Nanobody design against a lactococcal phage replisome organizer

The site on this phage replisome organizer protein, from Lactococcus lactis subsp. cremoris, posed a problem of mixed chemistry. Its largely helical surface set greasy side chains among polar and charged ones, so a binder had to cover the former without leaving the latter buried and unpaired. Every structure and binding outcome here was computed, and none was measured.

Target sequence: MEKEKKTETEELFSNYFSIFTNLSKKNLSRRAMALQVFITLSYEQKERSVIGANNYVEYYKSKNPGDNEAKFSINAYEFLSNMMFEEYQQKVKVKKETLGGLI

Starting nanobody: EVQLVESGGGLVQPGGSLRLSCAASGVTFSDYIMGWFRQAPGKGREFVATHLTISGGGRTNYADSVKGRFTISRDNAGNSVYLQMNSLRAEDTAVYYCLFVELPEDFNVEPGFYWGQGTQVTVSS

Predicted structure:
């Protein structure tokens, strides 16, 4: 029985979901639906969802510095079901590159 | 403690059908996920179908490879889930595992995961 020992899926989901609940409490009501989608993902997709969630949260906060409740952020269920994490595999640059500006 | 009993596996010819059953006992939560995963020789365990039971309804999801051929259903009288497998192919050969996930109302309590022992499905001429 797997109950006594956390699986990789349980650890990855706990990480994934905590990223979203730390962003906004609105995600607390999304656990069931988010988990149903999460367990359907391949192991690689599960890993990518955690990376994507972290990068999305950094991006969201940079674009919405006054929105402490993250009211308009995507929720944890929709982020998975829409495969949005694939769009956030690299850190999104949030400050202007000085390459052109220094010229 | 949640107990899972799987049944319905066997040997079948391509194009045939099988119905898998998974009965859960000791279930105390009203919200849960039940589903089927499979593991072919030399491969990792992969998703087949899930059924989420929550207040106000249920939801099903299917792997793309089984859509239109497999149907997950739930017994209204109990905590049982079924997988009707039609139009079976050689690539469906695998050990099929039942998954049950408890969803406690207290969000500080993590979901509980329970796996069955597996039932063999072999699709061969």
């Amino acid at each position: 029985m797997e109950k006594e020992k956390k699986t990789e899926t349980e650890e990855l989901f706990s990480n994934y979901f905590s990223i979203f609940t730390n962003l906004s409490k609105k995600n607390l009501s999304r656990r069931a639906m988010a988990l149903q989608v999460f367990i359907t993902l391949s192991y690689e997709q599960k890993e990518r969802s955690v990376i994507g969630a972290n990068n999305y949260v950094e991006y969201y906060k940079s674009k919405n510095p006054g929105d402490n409740e993250a009211k308009f952020s995507i929720n944890a269920y929709e982020f998975l079901s829409n495969m949005m994490f694939e769009e956030y595999q690299q850190k999104v640059k949030v400050k202007k590159e000085t390459l052109g500006g220094l010229i | 403690e949640v107990q899972l009993v799987e049944s319905g596996g066997g040997l079948v010819q391509p194009g045939g059908s099988l119905r898998l059953s998974c009965a859960a006992s000791g279930v105390t939560f009203s919200d849960y996920i039940m589903g089927w995963f499979r593991q072919a020789p030399g491969k990792g365990r992969e998703f087949v179908a899930t059924h989420l039971t929550i207040s106000g309804g249920g939801r099903t999801n299917y792997a793309d490879s089984v859509k239109g051929r497999f149907t997950i259903s739930r017994d209204n009288a109990g905590n049982s889930v079924y997988l009707q497998m039609n139009s079976l192919r050689a690539e469906d050969t695998a050990v099929y595992y039942c998954l049950f996930v408890e969803l406690p109302e207290d969000f500080n309590v993590e979901p509980g995961f329970y796996w069955g022992q597996g039932t063999q499905v072999t699709v061969s001429s």

Numbering ran sequentially along each chain, without an antibody scheme. Replacements were made in the nanobody, always on the best design so far, called the current lead. At first this was the starting design.

In the first round, the Leu99Phe and Phe113Leu variant was predicted to lose affinity. In CDR3, Phe99 lay more fully against target Ile39, but Leu113 left the target's Thr9, Leu35 and Ile39, keeping Glu10 and reaching Thr7. Hydrogen bonds from the backbone of binder residues 107 and 109 to target Arg31 also vanished. Leucine may have been too small for the patch the ring had covered.

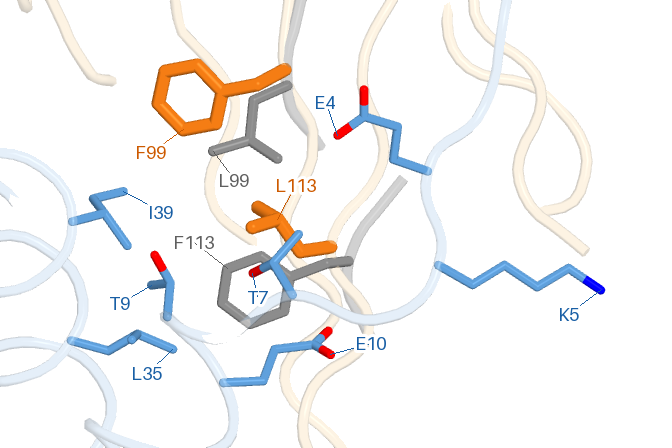
Phe113Leu and Leu99Phe near target Thr9, Glu10, Leu35 and Ile39, with old side chains gray, new ones orange and target residues blue. Dashes in these pictures mark polar contacts in a single prediction; the text counts only contacts that most of the models share.

When Arg59Gly and Asp106Tyr were modeled, the complex was greatly destabilized, and no reliable binding arrangement emerged. Arg59 in CDR2 had touched target Met33 and hydrogen-bonded to Gln36 and Tyr77, while Asp106 in CDR3 had only grazed target Arg31. Either a more flexible CDR2 or a bulkier CDR3 could have been responsible.

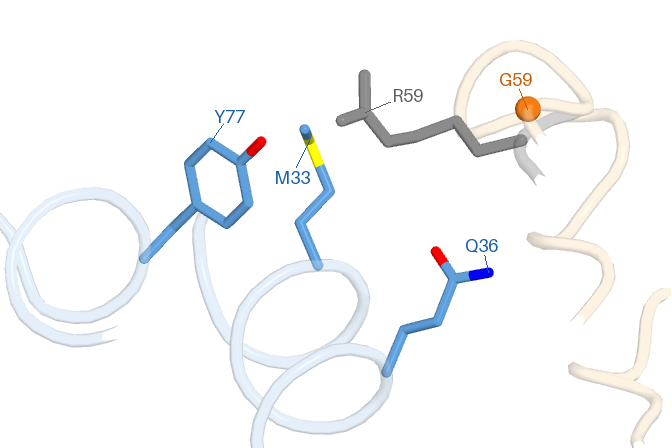
Arg59Gly, laid onto the earlier design's pose, with target Met33, Gln36 and Tyr77.

Leu52Phe with Phe113Trp left predicted affinity about where it was. Phe52 in CDR2 still rested on target Ala32, Met33 and Gln36, and Trp113 covered the same patch as phenylalanine. Target Gln36 traded its hydrogen bonds with binder Thr50 and Arg59 for one with framework Asn61. Both positions seemed to have room for more bulk, but the lead stayed unchanged.

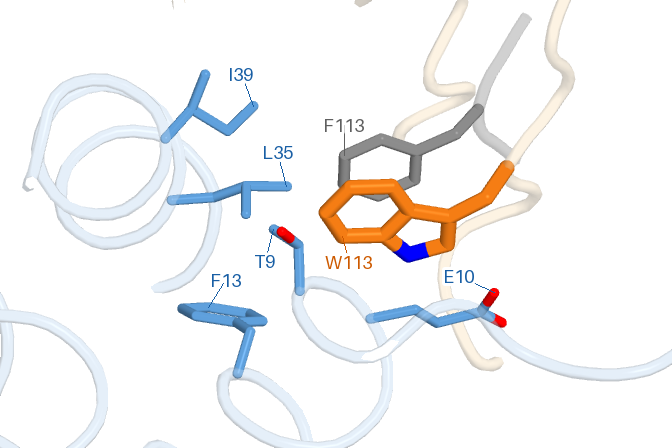
Phe113Trp with target Thr9, Glu10, Leu35 and Ile39.

Assessed next, the binder with Val101Phe and Tyr114Glu fell far short of the current lead in prediction. In CDR3, Phe101 made fuller contact with target Leu35, while position 114 stayed peripheral. Binder residues 107 and 109 lost their backbone bonds to target Arg31, suggesting that the added hydrophobic contact did not compensate for a displaced loop.

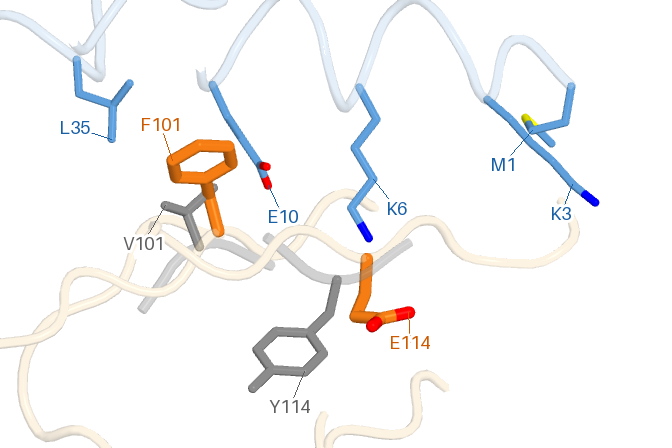
Val101Phe and Tyr114Glu with target Lys3, Lys6 and Leu35.

With Thr50Trp and Gly112Glu in place, predicted binding fell sharply and the nanobody could not be placed with confidence. Thr50 in CDR2 had hydrogen-bonded to target Gln36 and touched Ile39, where a tryptophan might not fit. Gly112 had no consistent target contact, but glycine can permit a turn that other residues strain.

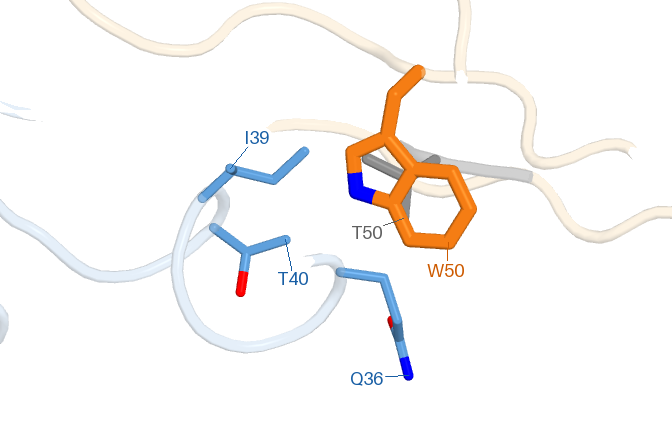
Thr50Trp with target Gln36, Ile39 and Thr40.

The Ile33Val and Pro104Asn variant was expected to lose affinity. One carbon shorter, Val33 in CDR1 still reached target Leu35 but no longer Gln36. Asn104 in CDR3 kept the backbone bond to target Arg31, though without proline's ring the loop may have been less rigid.

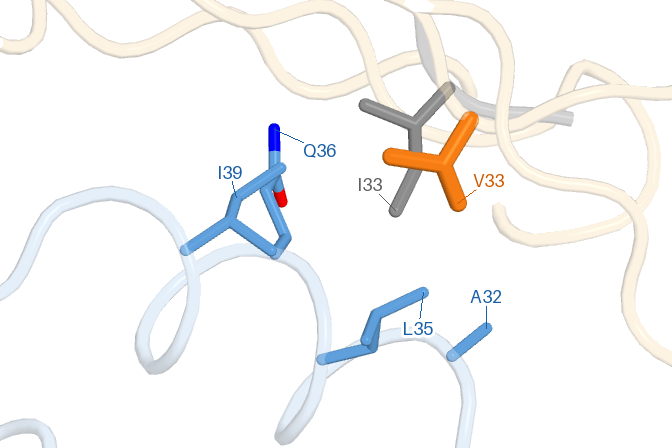
Ile33Val with target Leu35, Gln36 and Ile39.

When Phe107Tyr and Phe113Trp were modeled, the complex was essentially unaffected, and the lead was retained. Tyr107 in CDR3 stayed against target Leu28 and exchanged its packing with Arg31 for Ser29, while preserving the backbone bond to Arg31. Trp113 again covered the original patch, consistent with a surface suited to an aromatic ring.

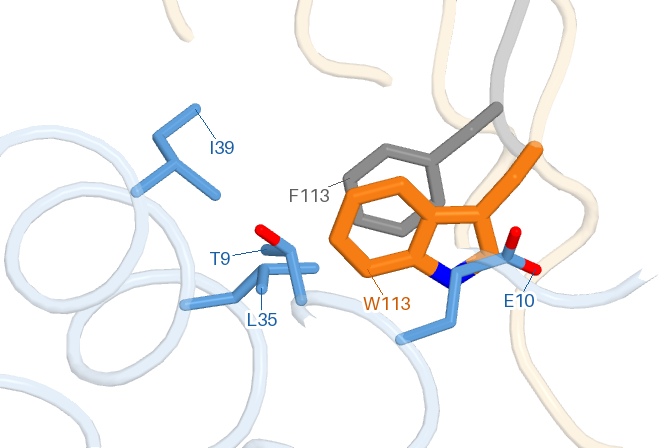
Phe113Trp beside target Thr9, Glu10, Leu35 and Ile39.

Ile33Val with Thr50Val greatly weakened predicted affinity, leaving no dependable model of the complex. Valine resembles threonine in shape but lacks the hydroxyl that could bond to target Gln36. Val33 had earlier allowed a defined complex, which cast suspicion on position 50. Yet that bond had been lost harmlessly in the third round, so it was an incomplete explanation.

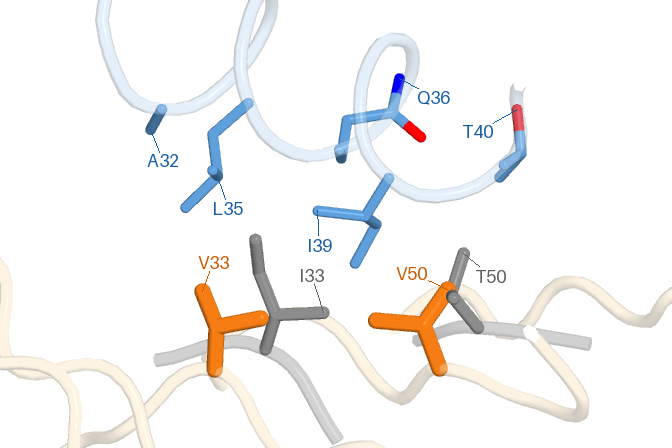
Ile33Val and Thr50Val with target Leu35, Gln36 and Ile39.

On assessment, the binder with Pro104Ala and Tyr114Asp underperformed the current lead in prediction. Ala104 kept its backbone bond to target Arg31, but binder Phe107 lost its own, again hinting that proline helped shape the loop. Asp114 only brushed target Lys6 and formed no salt bridge.

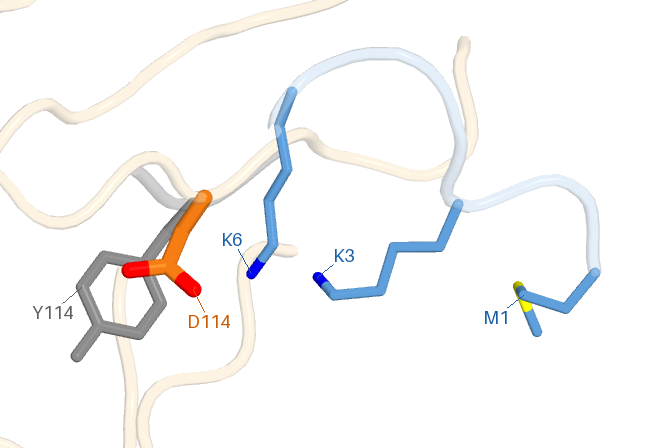
Tyr114Asp with target Met1, Lys3 and Lys6.

With Glu102Asp and Phe107Leu in place, predicted binding rose, and this design became the current lead. The shorter Asp102 in CDR3 gave up a salt bridge to target Lys3. Leu107 preserved the contacts with target Leu28 and Arg31, including the backbone bond, so a ring appeared unnecessary there. These contacts did not explain the gain, and neither replacement could be credited alone.

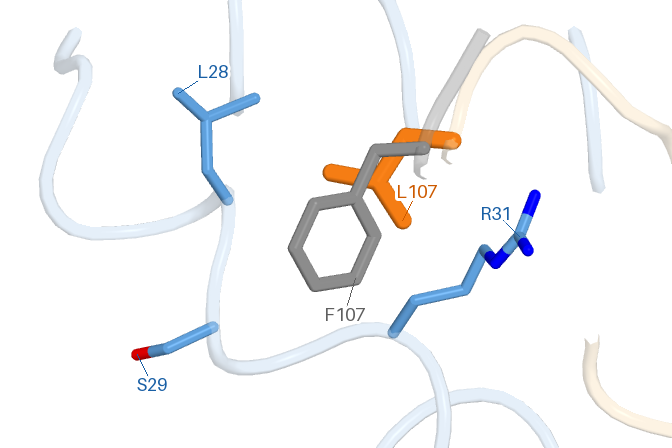
Phe107Leu with target Leu28, Ser29 and Arg31.

The Ile54Glu and Tyr114Gly variant was predicted to lose affinity against the new lead. Glu54 in CDR2 lost isoleucine's light touch on target Ala32, a poor partner for a charge. Neither residue at 114 held a consistent target contact. Framework Phe37 left target Ile39 and binder Leu107 lost its bond to target Arg31, so the harm may have been indirect.

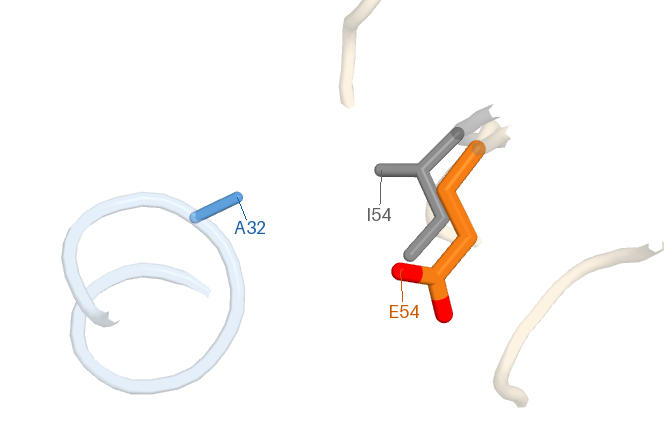
Ile54Glu with target Ala32.

When Ile33Val and Thr50Asn were modeled, the complex was strongly destabilized and its geometry became uncertain. In the lead, Ile33 lay against target Leu35, Gln36 and Ile39, and Thr50 bonded to Gln36. Asparagine can also hydrogen-bond, so polarity at 50 was apparently not enough, at least alongside the shorter Val33.

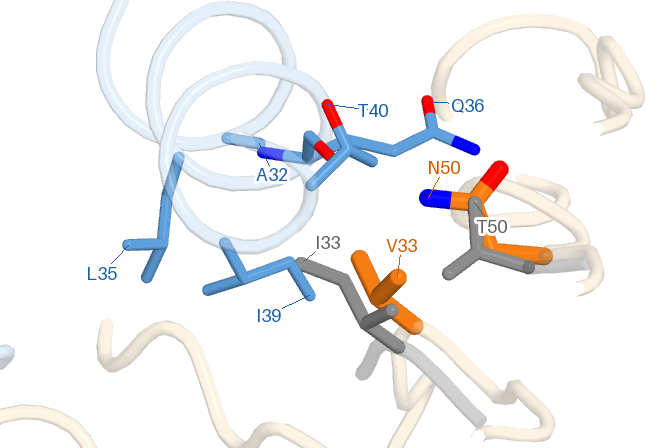
Ile33Val and Thr50Asn, laid onto the earlier design's pose, with target Leu35, Gln36 and Ile39.

Pro104Gln with Asp106Trp severely weakened predicted affinity. Neither new residue kept in contact with the target, and the backbone bonds from binder positions 104 and 107 to target Arg31 disappeared. Losing proline, adding a large ring, or both probably reshaped this stretch of CDR3.

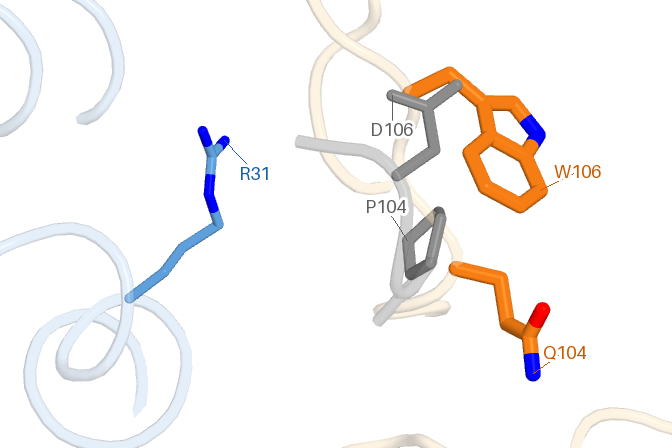
Pro104Gln and Asp106Trp with target Arg31.

Assessed in turn, the binder with Val109Ala and Phe113Ala was predicted to trail the current lead by far. Ala109 retained its backbone bond to target Arg31, but Ala113 abandoned the patch around target Leu35 and Ile39, making only a backbone bond to Lys6. Binder Glu110 also came close to target Glu10, a likely repulsion. A methyl group seemed unable to stand in for the ring.

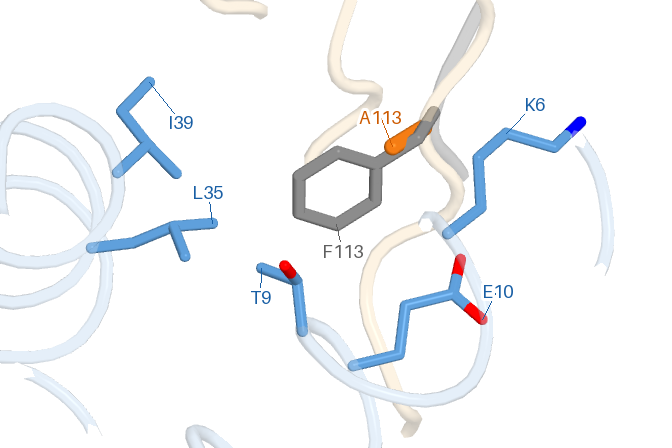
Phe113Ala with target Lys6, Thr9, Glu10, Leu35 and Ile39.

With Arg59Met and Phe113Arg in place, predicted binding fell. Met59 kept the contact with target Met33 and the backbone bond to Gln36, and leaned against Tyr77. Arg113 formed a salt bridge with target Glu4 and a hydrogen bond with Thr7 but left Leu35 and Ile39. Those polar links apparently did not repay the lost hydrophobic cover.

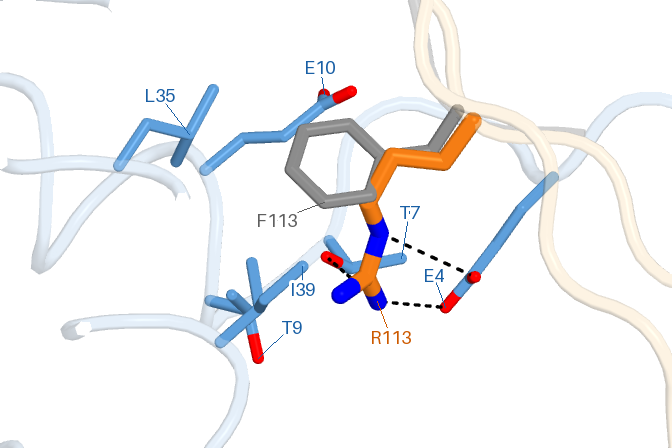
Phe113Arg with target Glu4, Thr7, Leu35 and Ile39.

The Leu52Tyr and Arg59Asp variant was predicted to gain affinity and became the current lead. Tyr52 lay against target Met33 and Gln36, while Asp59 made no lasting target contact and Thr50 lost its bond to Gln36. Binder Ile54 now settled against target Ala32, Met33 and Gln36. This repacking of CDR2 plausibly supplied the gain, though the two replacements were never separated. Arg59's contacts had proved dispensable in this setting.

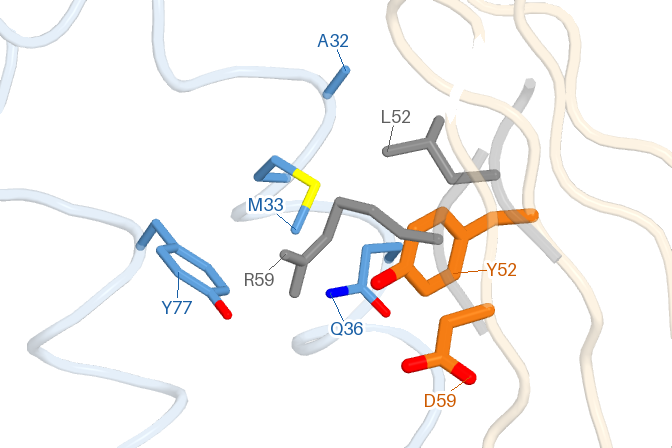
Leu52Tyr and Arg59Asp with target Ala32, Met33, Gln36 and Tyr77.

That design was the best overall, carrying Leu52Tyr, Arg59Asp, Glu102Asp and Phe107Leu. It was predicted to bind far better than the start, with a confidently modeled interface.

Final nanobody: EVQLVESGGGLVQPGGSLRLSCAASGVTFSDYIMGWFRQAPGKGREFVATHYTISGGGDTNYADSVKGRFTISRDNAGNSVYLQMNSLRAEDTAVYYCLFVDLPEDLNVEPGFYWGQGTQVTVSS

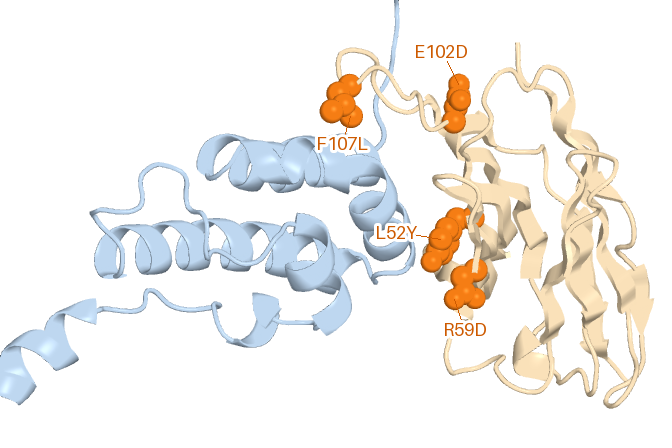
The final complex, with the target pale blue, the binder pale orange and side chains differing from the start as orange spheres.

The predictions favored hydrophobic cover for the target's helices. Binder position 113 needed an aromatic ring, phenylalanine or tryptophan, over target Thr9, Glu10, Leu35 and Ile39, supported by binder Ile33, Phe37 and Pro111. Binder Tyr52 and Ile54 suited target Met33 and Gln36, and leucine at 107 sufficed for target Leu28. The polar anchors were backbone bonds from binder residues 104, 107 and 109 to target Arg31, a hydrogen bond from binder Asn61 to target Gln36, and a salt bridge from binder Glu110 to target Lys6.

The predictions argued against small, aliphatic or charged residues at binder position 113, large rings at 106, shortening Ile33, and replacing Thr50, Pro104 or Tyr114, although each warning rested on paired replacements. Above all, they favored keeping the CDR3 backbone against target Arg31 while Leu35 and Ile39 stayed covered.